The target was a DUF465 domain-containing protein from Roseobacteraceae, or possibly one domain of it: MKTKVLERVASVSARVNALKNRKSKLEGEIAAEEGRPAPDTLRLRHLKARKLLIRDQLARYEGVLRTLRPLAGHVAARQKGATG

The starting binder was a nanobody (VHH) of 122 residues: QVQLVESGGGLVQAGASLRLSCAASGSTVGASEGVMGWYRQAPGKQRELVAAILLDSGRTNYADSVKGRFTISRDRAKNMVYLQMNSLKPEDTAVYYCNFINLDPEGLSESWGQGTQVTVSS

In silico complex, binder last:
Amino acid sequence: MKTKVLERVASVSARVNALKNRKSKLEGEIAAEEGRPAPDTLRLRHLKARKLLIRDQLARYEGVLRTLRPLAGHVAARQKGATG
Amino acid sequence: QVQLVESGGGLVQAGASLRLSCAASGSTVGASEGVMGWYRQAPGKQRELVAAILLDSGRTNYADSVKGRFTISRDRAKNMVYLQMNSLKPEDTAVYYCNFINLDPEGLSESWGQGTQVTVSS
């Protein structure tokens, strides 16, 4: 019961971290392309669209974590510190 | 898919009580393994968490602004979640939304109700 909410927090947190890494990589690709003498505007549009999709996904997952973490933390603390 | 329907909102005087209900339907066996909560959104403000409950254990969490006044509870047999709101204040005026988060590991599943208006006049 408490392990399911903890498992879900861990799973969503791992997904958030993976998405942050993908976003950072896209930001680097965008910066590199923008720094070229003649940037490819079609490539920039594609990269920026992908970045926006990741931002939307992050916002949803971070909202879920805001609801779940207090429930997971309190369950874990009660298990560890006191029974009853 | 889980569908949520809120009820119980209305116009009341400061100091009064209201009880909101949230009926979950279309649920599978996995729907009893989740988190249900109440959020509220006042005009011009962002939606904020009011209370949440783990459906299996009954463990709860409350926003500081409502602790001691509001109580979330569940009826697992009826797939219902309730928010008992006592000592209502004008600042509790908002649209209240029910929310469900599935703890099933097969991906994020989150559902929202359409909301019920609560208005507290001074």
């Amino acid at each position: 019961m408490k392990t399911k909410v903890l498992e879900r927090v861990a799973s969503v947190s791992a997904r958030v971290n993976a998405l942050k890494n993908r976003k950072s990589k896209l930001e680097g690709e965008i910066a590199a392309e923008e720094g070229r003498p003649a940037p490819d505007t079609l490539r920039l549009r594609h990269l920026k669209a992908r970045k926006l999709l990741i931002r939307d996904q992050l916002a949803r997952y971070e909202g879920v974590l805001r609801t779940l973490r207090p429930l997971a933390g309190h369950v874990a603390a009660r298990q560890k510190g006191a029974t009853g | 898919q889980v569908q949520l329907v809120e009820s119980g909102g209305g116009l009341v005087q400061a100091g009064a009580s209201l009880r909101l209900s949230c009926a979950a339907s279309g649920s599978t066996v996995g729907a009893s393994e989740g988190v249900m909560g109440w959020y509220r959104q006042a005009p011009g403000k962002q939606r904020e968490l009011v209370a949440a409950i783990l459906l299996d254990s009954g463990r709860t969490n409350y926003a500081d602004s409502v602790k001691g006044r509001f109580t979330i509870s569940r009826d697992r047999a009826k797939n219902m979640v309730y928010l008992q709101m006592n000592s209502l204040k004008p600042e509790d005026t908002a649209v209240y939304y029910c929310n469900f988060i599935n703890l099933d590991p097969e991906g994020l599943s989150e559902s929202w109700g359409q909301g019920t208006q609560v208005t507290v006049s001074s």

The site lay on the target's helices, where a hydrophobic patch of V5, V64, L68 and L71 was bordered by basic residues such as K4, R8 and R78. Residues are numbered sequentially along each chain, not by an antibody scheme. All structures and binding outcomes described here came from computation, and none was measured.

In the starting design, the nanobody's CDR3 laid I101, L103 and L108 across the hydrophobic patch and its edges. V35 in CDR1 and L54 and N61 in CDR2 gathered around target L71, while framework Y39 formed a hydrogen bond with target T67. Each variant was built on the incumbent, the best design up to that point, and compared with it. Substitutions always refer to the nanobody.

T60I, in CDR2, was predicted to leave binding about the same. The threonine had only grazed target L71, and the more hydrophobic isoleucine did no more, so it probably had little surface to bury. Nearby, the nanobody's L54 lost its packing against target L71. The starting design remained the incumbent.

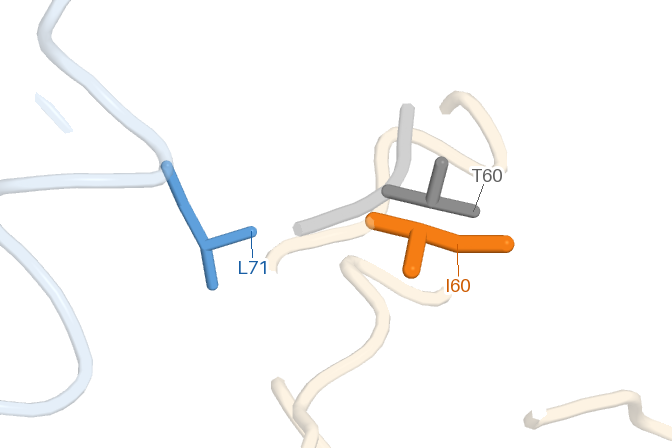
T60I beside target L71, with the old side chain in gray, the new one in orange and target residues in blue. Each close-up shows one of several predicted models, with close polar atoms joined by dashes; a bond that most other predictions lack is treated as absent in the text.

S57K, also in CDR2, made no appreciable difference to predicted binding. Neither serine nor lysine kept a steady contact with the target, which suggests that the added charge stayed in solvent. Nanobody L54 again came away from target L71, and the substitution was not kept.

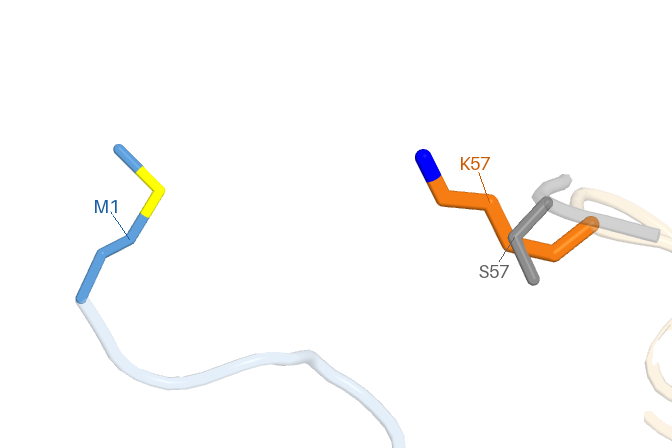
S57K, shown with target M1.

The CDR3 pair I101P/L103Y was predicted to diminish binding sharply. I101 had rested on target V64, T67 and L68, and L103 on target V5, R8 and L68. The variant could not be placed on the target with confidence, so its new contacts were unknown. Proline may have distorted the backbone, or tyrosine may have brought a hydroxyl into a nonpolar spot, but the effects could not be separated. Both were discarded.

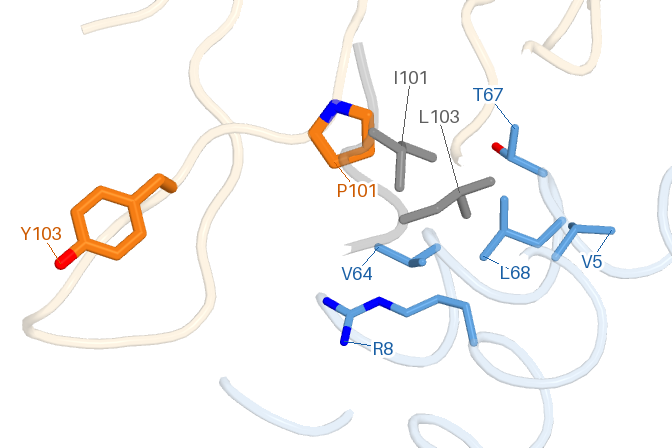
I101P/L103Y laid onto the earlier design's pose, with target V5, R8, V64, T67 and L68.

With L54A in CDR2, predicted binding held roughly level. Leucine had packed against target V5 and L71, whereas alanine only brushed L71, and the nanobody's R59 picked up packing on that same target leucine. The full leucine side chain therefore seemed dispensable, perhaps because a neighbor could partly cover for it. The incumbent stayed as it was.

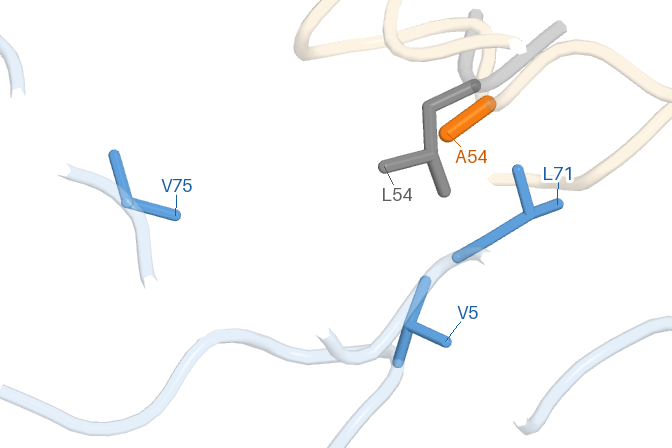
L54A among target V5, L71 and V75.

L108V, in CDR3, was predicted neither to boost nor to diminish binding. Leucine had lain against target Y61 and V64. The shorter valine kept V64 but exchanged Y61 for target R8 and V12, apparently trading one stretch of surface for another of similar worth. It was not carried forward.

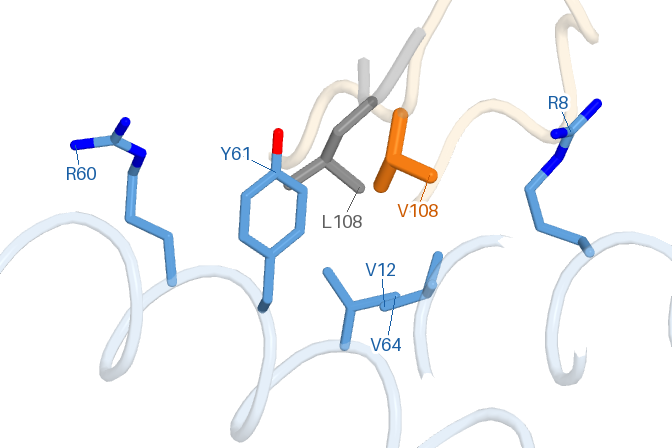
L108V with target R8, V12, R60, Y61 and V64.

V35I/R59Y, spanning CDR1 and CDR2, was predicted to diminish binding. V35 had sat against target L68 and L71, while R59 had hydrogen-bonded to target H74 and packed along H74 and R78. No reliable bound arrangement emerged for the variant. An extra methyl group at 35 could have crowded the target's leucines, or a rigid ring at 59 could have fitted poorly, but neither substitution was tested alone. The pair was dropped.

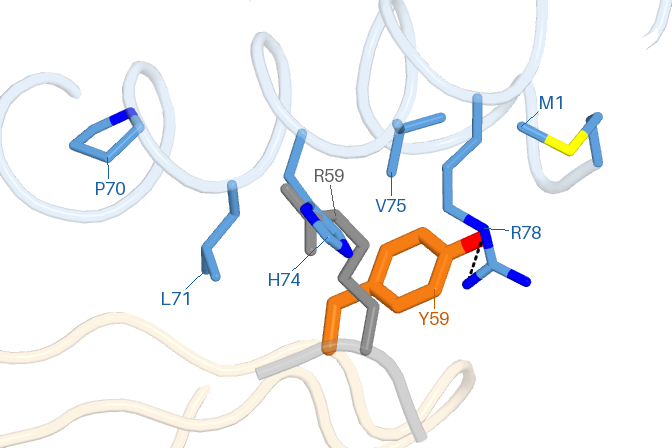
R59Y, from the V35I/R59Y variant, with target P70, L71, H74, V75 and R78.

Predicted binding was essentially unchanged by N102Q/D104Y in CDR3. Both original residues had been at the fringe of target R8. Q102 made no lasting contact, and Y104 formed a backbone hydrogen bond to R8, an interaction that did not involve its ring. Meanwhile nanobody L108 lost its packing on target Y61. These small shifts may have offset each other, and neither substitution was retained.

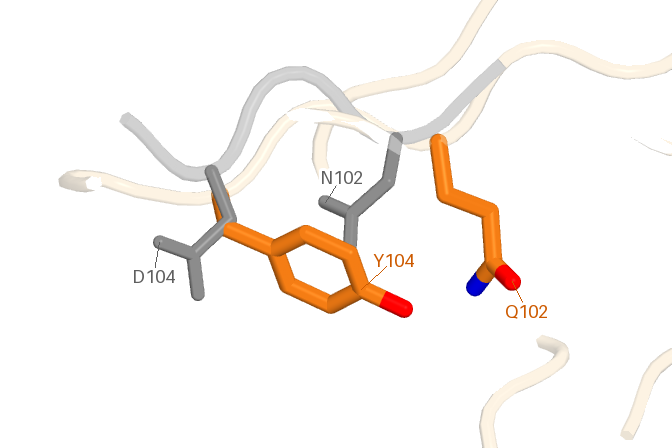
N102Q/D104Y, with no target residue near enough to be drawn.

L103D, on its own in CDR3, was predicted to diminish binding. The leucine had been lodged among target V5, R8 and L68, and with aspartate the model no longer settled on a trustworthy pose. A carboxylate might seem a natural partner for R8, but the flanking valine and leucine are nonpolar. The likely cost was lost hydrophobic packing, together with the difficulty of stripping water from a charged group. L103 stayed.

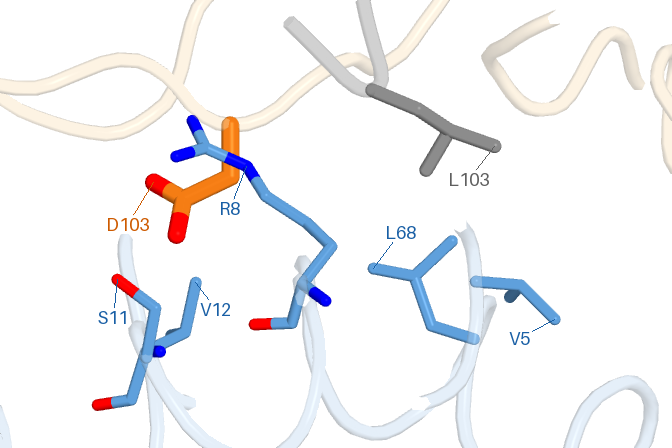
L103D laid onto the earlier design's pose, with target V5, R8, S11, V12 and L68.

R59L, in CDR2, was predicted to boost binding. The arginine had offered a hydrogen bond to target H74, but it had also held a positive charge close to target R78. Leucine gave up the hydrogen bond, kept the packing on H74 and R78, and added target V75, although nanobody L54 lost touch with target L71. Relief of charge repulsion and a better nonpolar fit plausibly outweighed those losses. This variant became the incumbent.

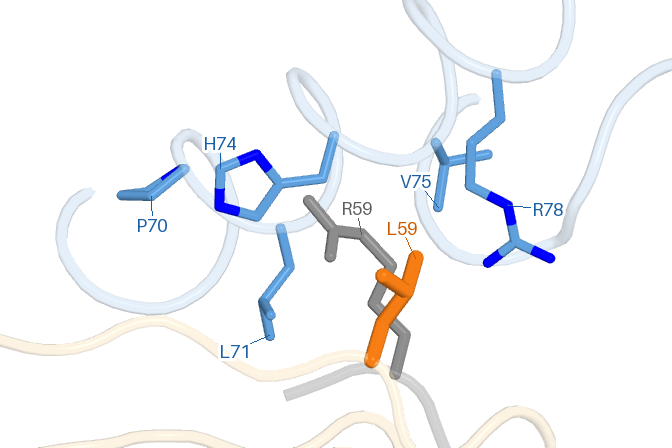
R59L with target P70, L71, H74, V75 and R78.

The CDR3 combination L103F/L108I left predicted binding near that of the new incumbent. Phenylalanine met the same target residues as the leucine it replaced: K4, V5, R8 and L68. Isoleucine at 108 held on to target Y61 and V64 but not R8. Elsewhere, nanobody E33 gained a salt bridge with target K4, and I101 lost its packing on target L68. Position 103 thus appeared to have room for a nonpolar ring, though the pair brought no net benefit and was set aside.

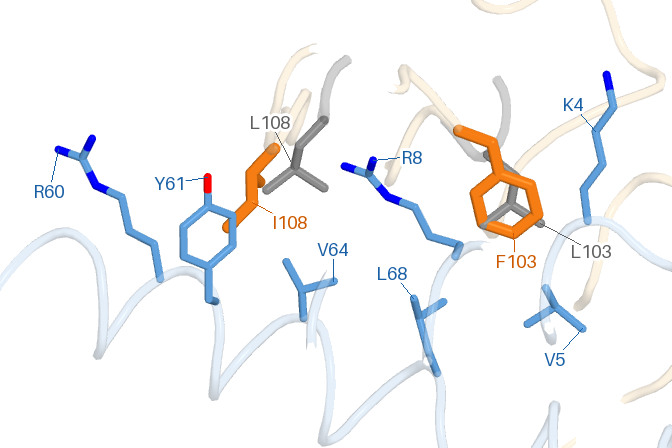
L103F/L108I with target K4, V5, R8, Y61, V64 and L68.

For S57R/I101Y, in CDR2 and CDR3, the prediction was diminished binding. S57 had skirted target R78, and the arginine only skimmed target T3 and V75. At 101, tyrosine kept the isoleucine's contacts with target V64 and T67 but lost L68. Since lysine had been tolerated at 57, a poor fit of the tyrosine was a reasonable suspect. However, that earlier variant had a different parent, and an arginine near this basic surface could also have contributed. The incumbent was unchanged.

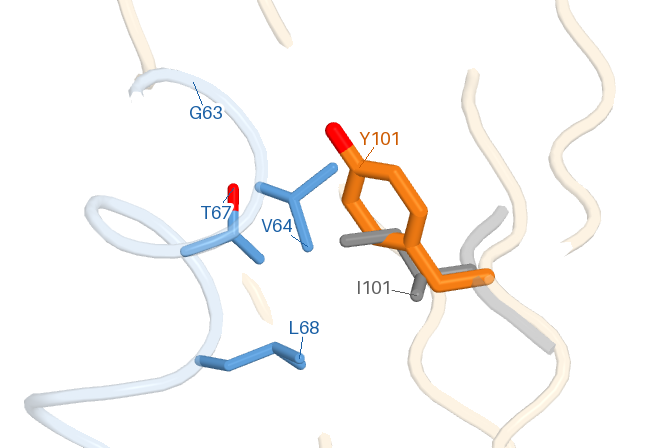
I101Y, from the S57R/I101Y variant, with target G63, V64, T67 and L68.

E110Q, in CDR3, had little effect on predicted binding. Glutamate and glutamine alike made only glancing contact with target R60 and V64. The negative charge had formed no salt bridge with that arginine, which probably explains why removing it mattered so little. E110 was kept.

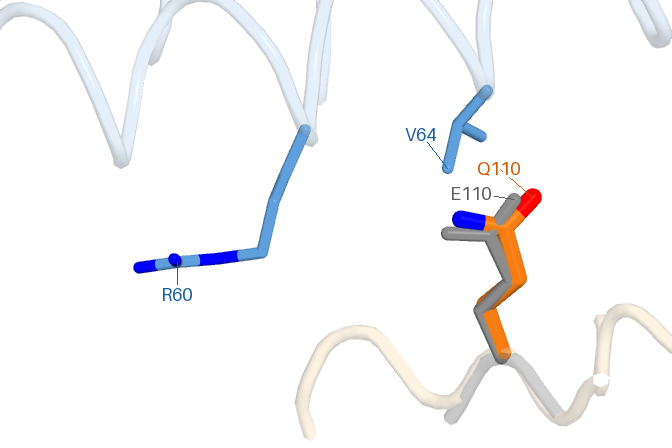
E110Q near target R60 and V64.

G107P, in CDR3, was predicted to boost binding. The contacts did not explain this, since glycine's backbone hydrogen bond to target R8 disappeared and proline only grazed target Y61. One possibility was that replacing the most flexible residue with the most constrained one held the loop closer to its bound shape. The new incumbent carried R59L and G107P.

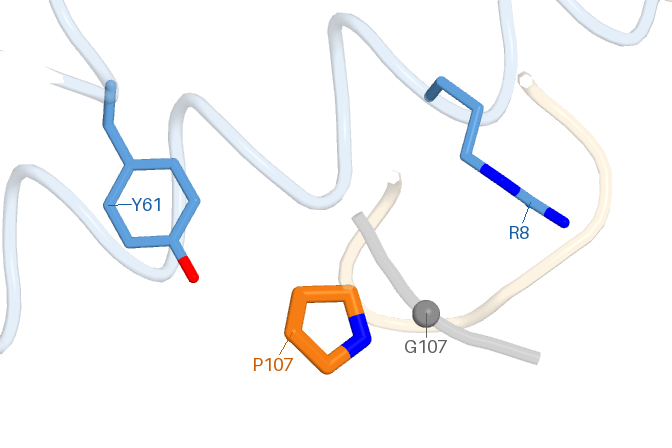
G107P with target R8 and Y61.

D56S/L108Y, in CDR2 and CDR3, was predicted to boost binding. Position 56 had no stable contact with the target as either aspartate or serine. At 108, leucine had been packing on target V12 and V64, and tyrosine covered both while also reaching target Y61. The neighboring P107 gained a backbone hydrogen bond to target R8 and packed against target R15. A broad ring may have spanned this surface better than leucine, valine or isoleucine, but an indirect contribution from D56S could not be excluded. Both substitutions joined the incumbent.

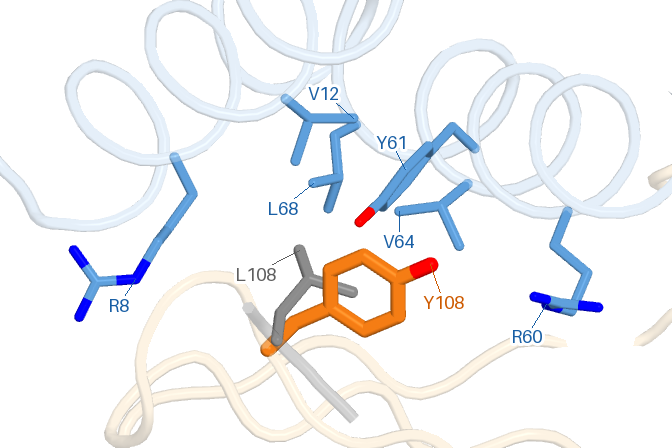
L108Y, from the D56S/L108Y variant, with target R8, V12, R60, Y61, V64 and L68.

L54W, in CDR2, was predicted to diminish binding greatly. In the incumbent, the leucine packed only on target V5. Tryptophan reached target R8 and L68 as well, but the nanobody shifted on the target. In the new pose, its E33 formed a salt bridge with target K4, its L49 packed on target P70 and its A52 on target L71. At the same time, L59 left target R78, T60 lost a backbone hydrogen bond to target H74, and L103 left target K4. Given that alanine had been tolerated here, the large indole probably acted as a wedge, making local contacts at the expense of the overall fit. L54 was retained.

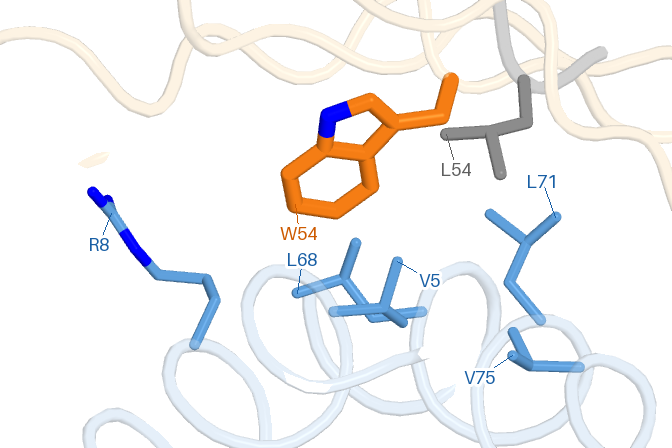
L54W with target V5, R8, L68, L71 and V75.

With P107F in CDR3, binding was predicted to diminish steeply. Proline had packed on target R15 and made a backbone hydrogen bond to target R8, whereas phenylalanine found no steady partner. The loss spread along the loop: L103 and P105 gave up their backbone hydrogen bonds to R8, and E106 its salt bridge. New packing of Y108 on R8 did not make up for this. The pattern supported the idea that proline shaped the loop around this target arginine, and P107 stayed.

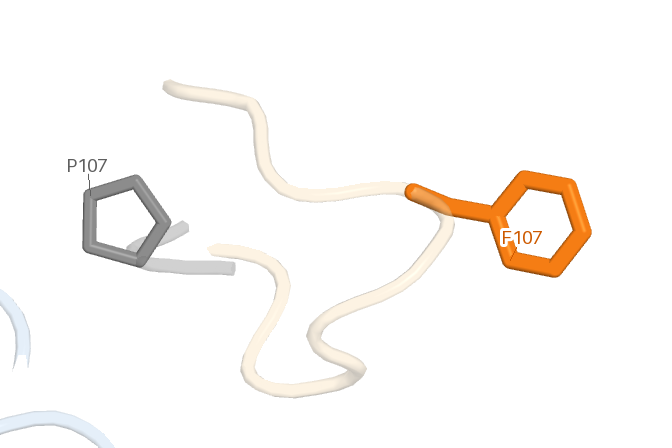
P107F, with the old binder laid onto the new pose and no target residue close enough to be drawn.

The best design overall carried D56S/R59L/G107P/L108Y. It was predicted to bind far better than the starting nanobody, and its interface was modelled with confidence. Its sequence was: QVQLVESGGGLVQAGASLRLSCAASGSTVGASEGVMGWYRQAPGKQRELVAAILLSSGLTNYADSVKGRFTISRDRAKNMVYLQMNSLKPEDTAVYYCNFINLDPEPYSESWGQGTQVTVSS

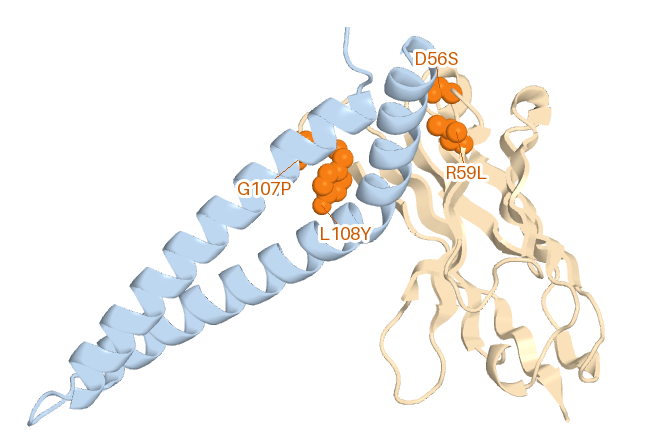
The whole final complex, with the target in pale blue, the nanobody in pale orange and the side chains that differ from the start as orange spheres.

Taken together, the predictions favored a binder that covered the target's hydrophobic patch with well-fitting nonpolar side chains and wrapped a constrained CDR3 around target R8. In the best design, the backbone of nanobody residues 103, 104, 105 and 107 hydrogen-bonded to that arginine, and proline was the preferred residue at 107. Acidic side chains sat at the rim, with E106 pairing with target R8 and D104 with target K4, although D104 had seemed replaceable in the starting design.

Against target V5 and L68, position 103 called for a hydrophobe, either leucine or apparently phenylalanine. Tyrosine at 108, introduced together with D56S, suited the surface formed by target V12, Y61 and V64. Beside target H74, V75 and R78, uncharged leucine at 59 was favored over arginine. V35 on target L68 and L71 and I101 on target T67 were best left alone, though both were changed only in pairs, and the hydrogen bond from Y39 to target T67 was present in both the starting and best designs. The single substitutions at 57, 60 and 110 offered little. The predictions argued against a negative charge at 103, a side chain as bulky as tryptophan at 54, and replacing the loop-shaping proline at 107 with phenylalanine.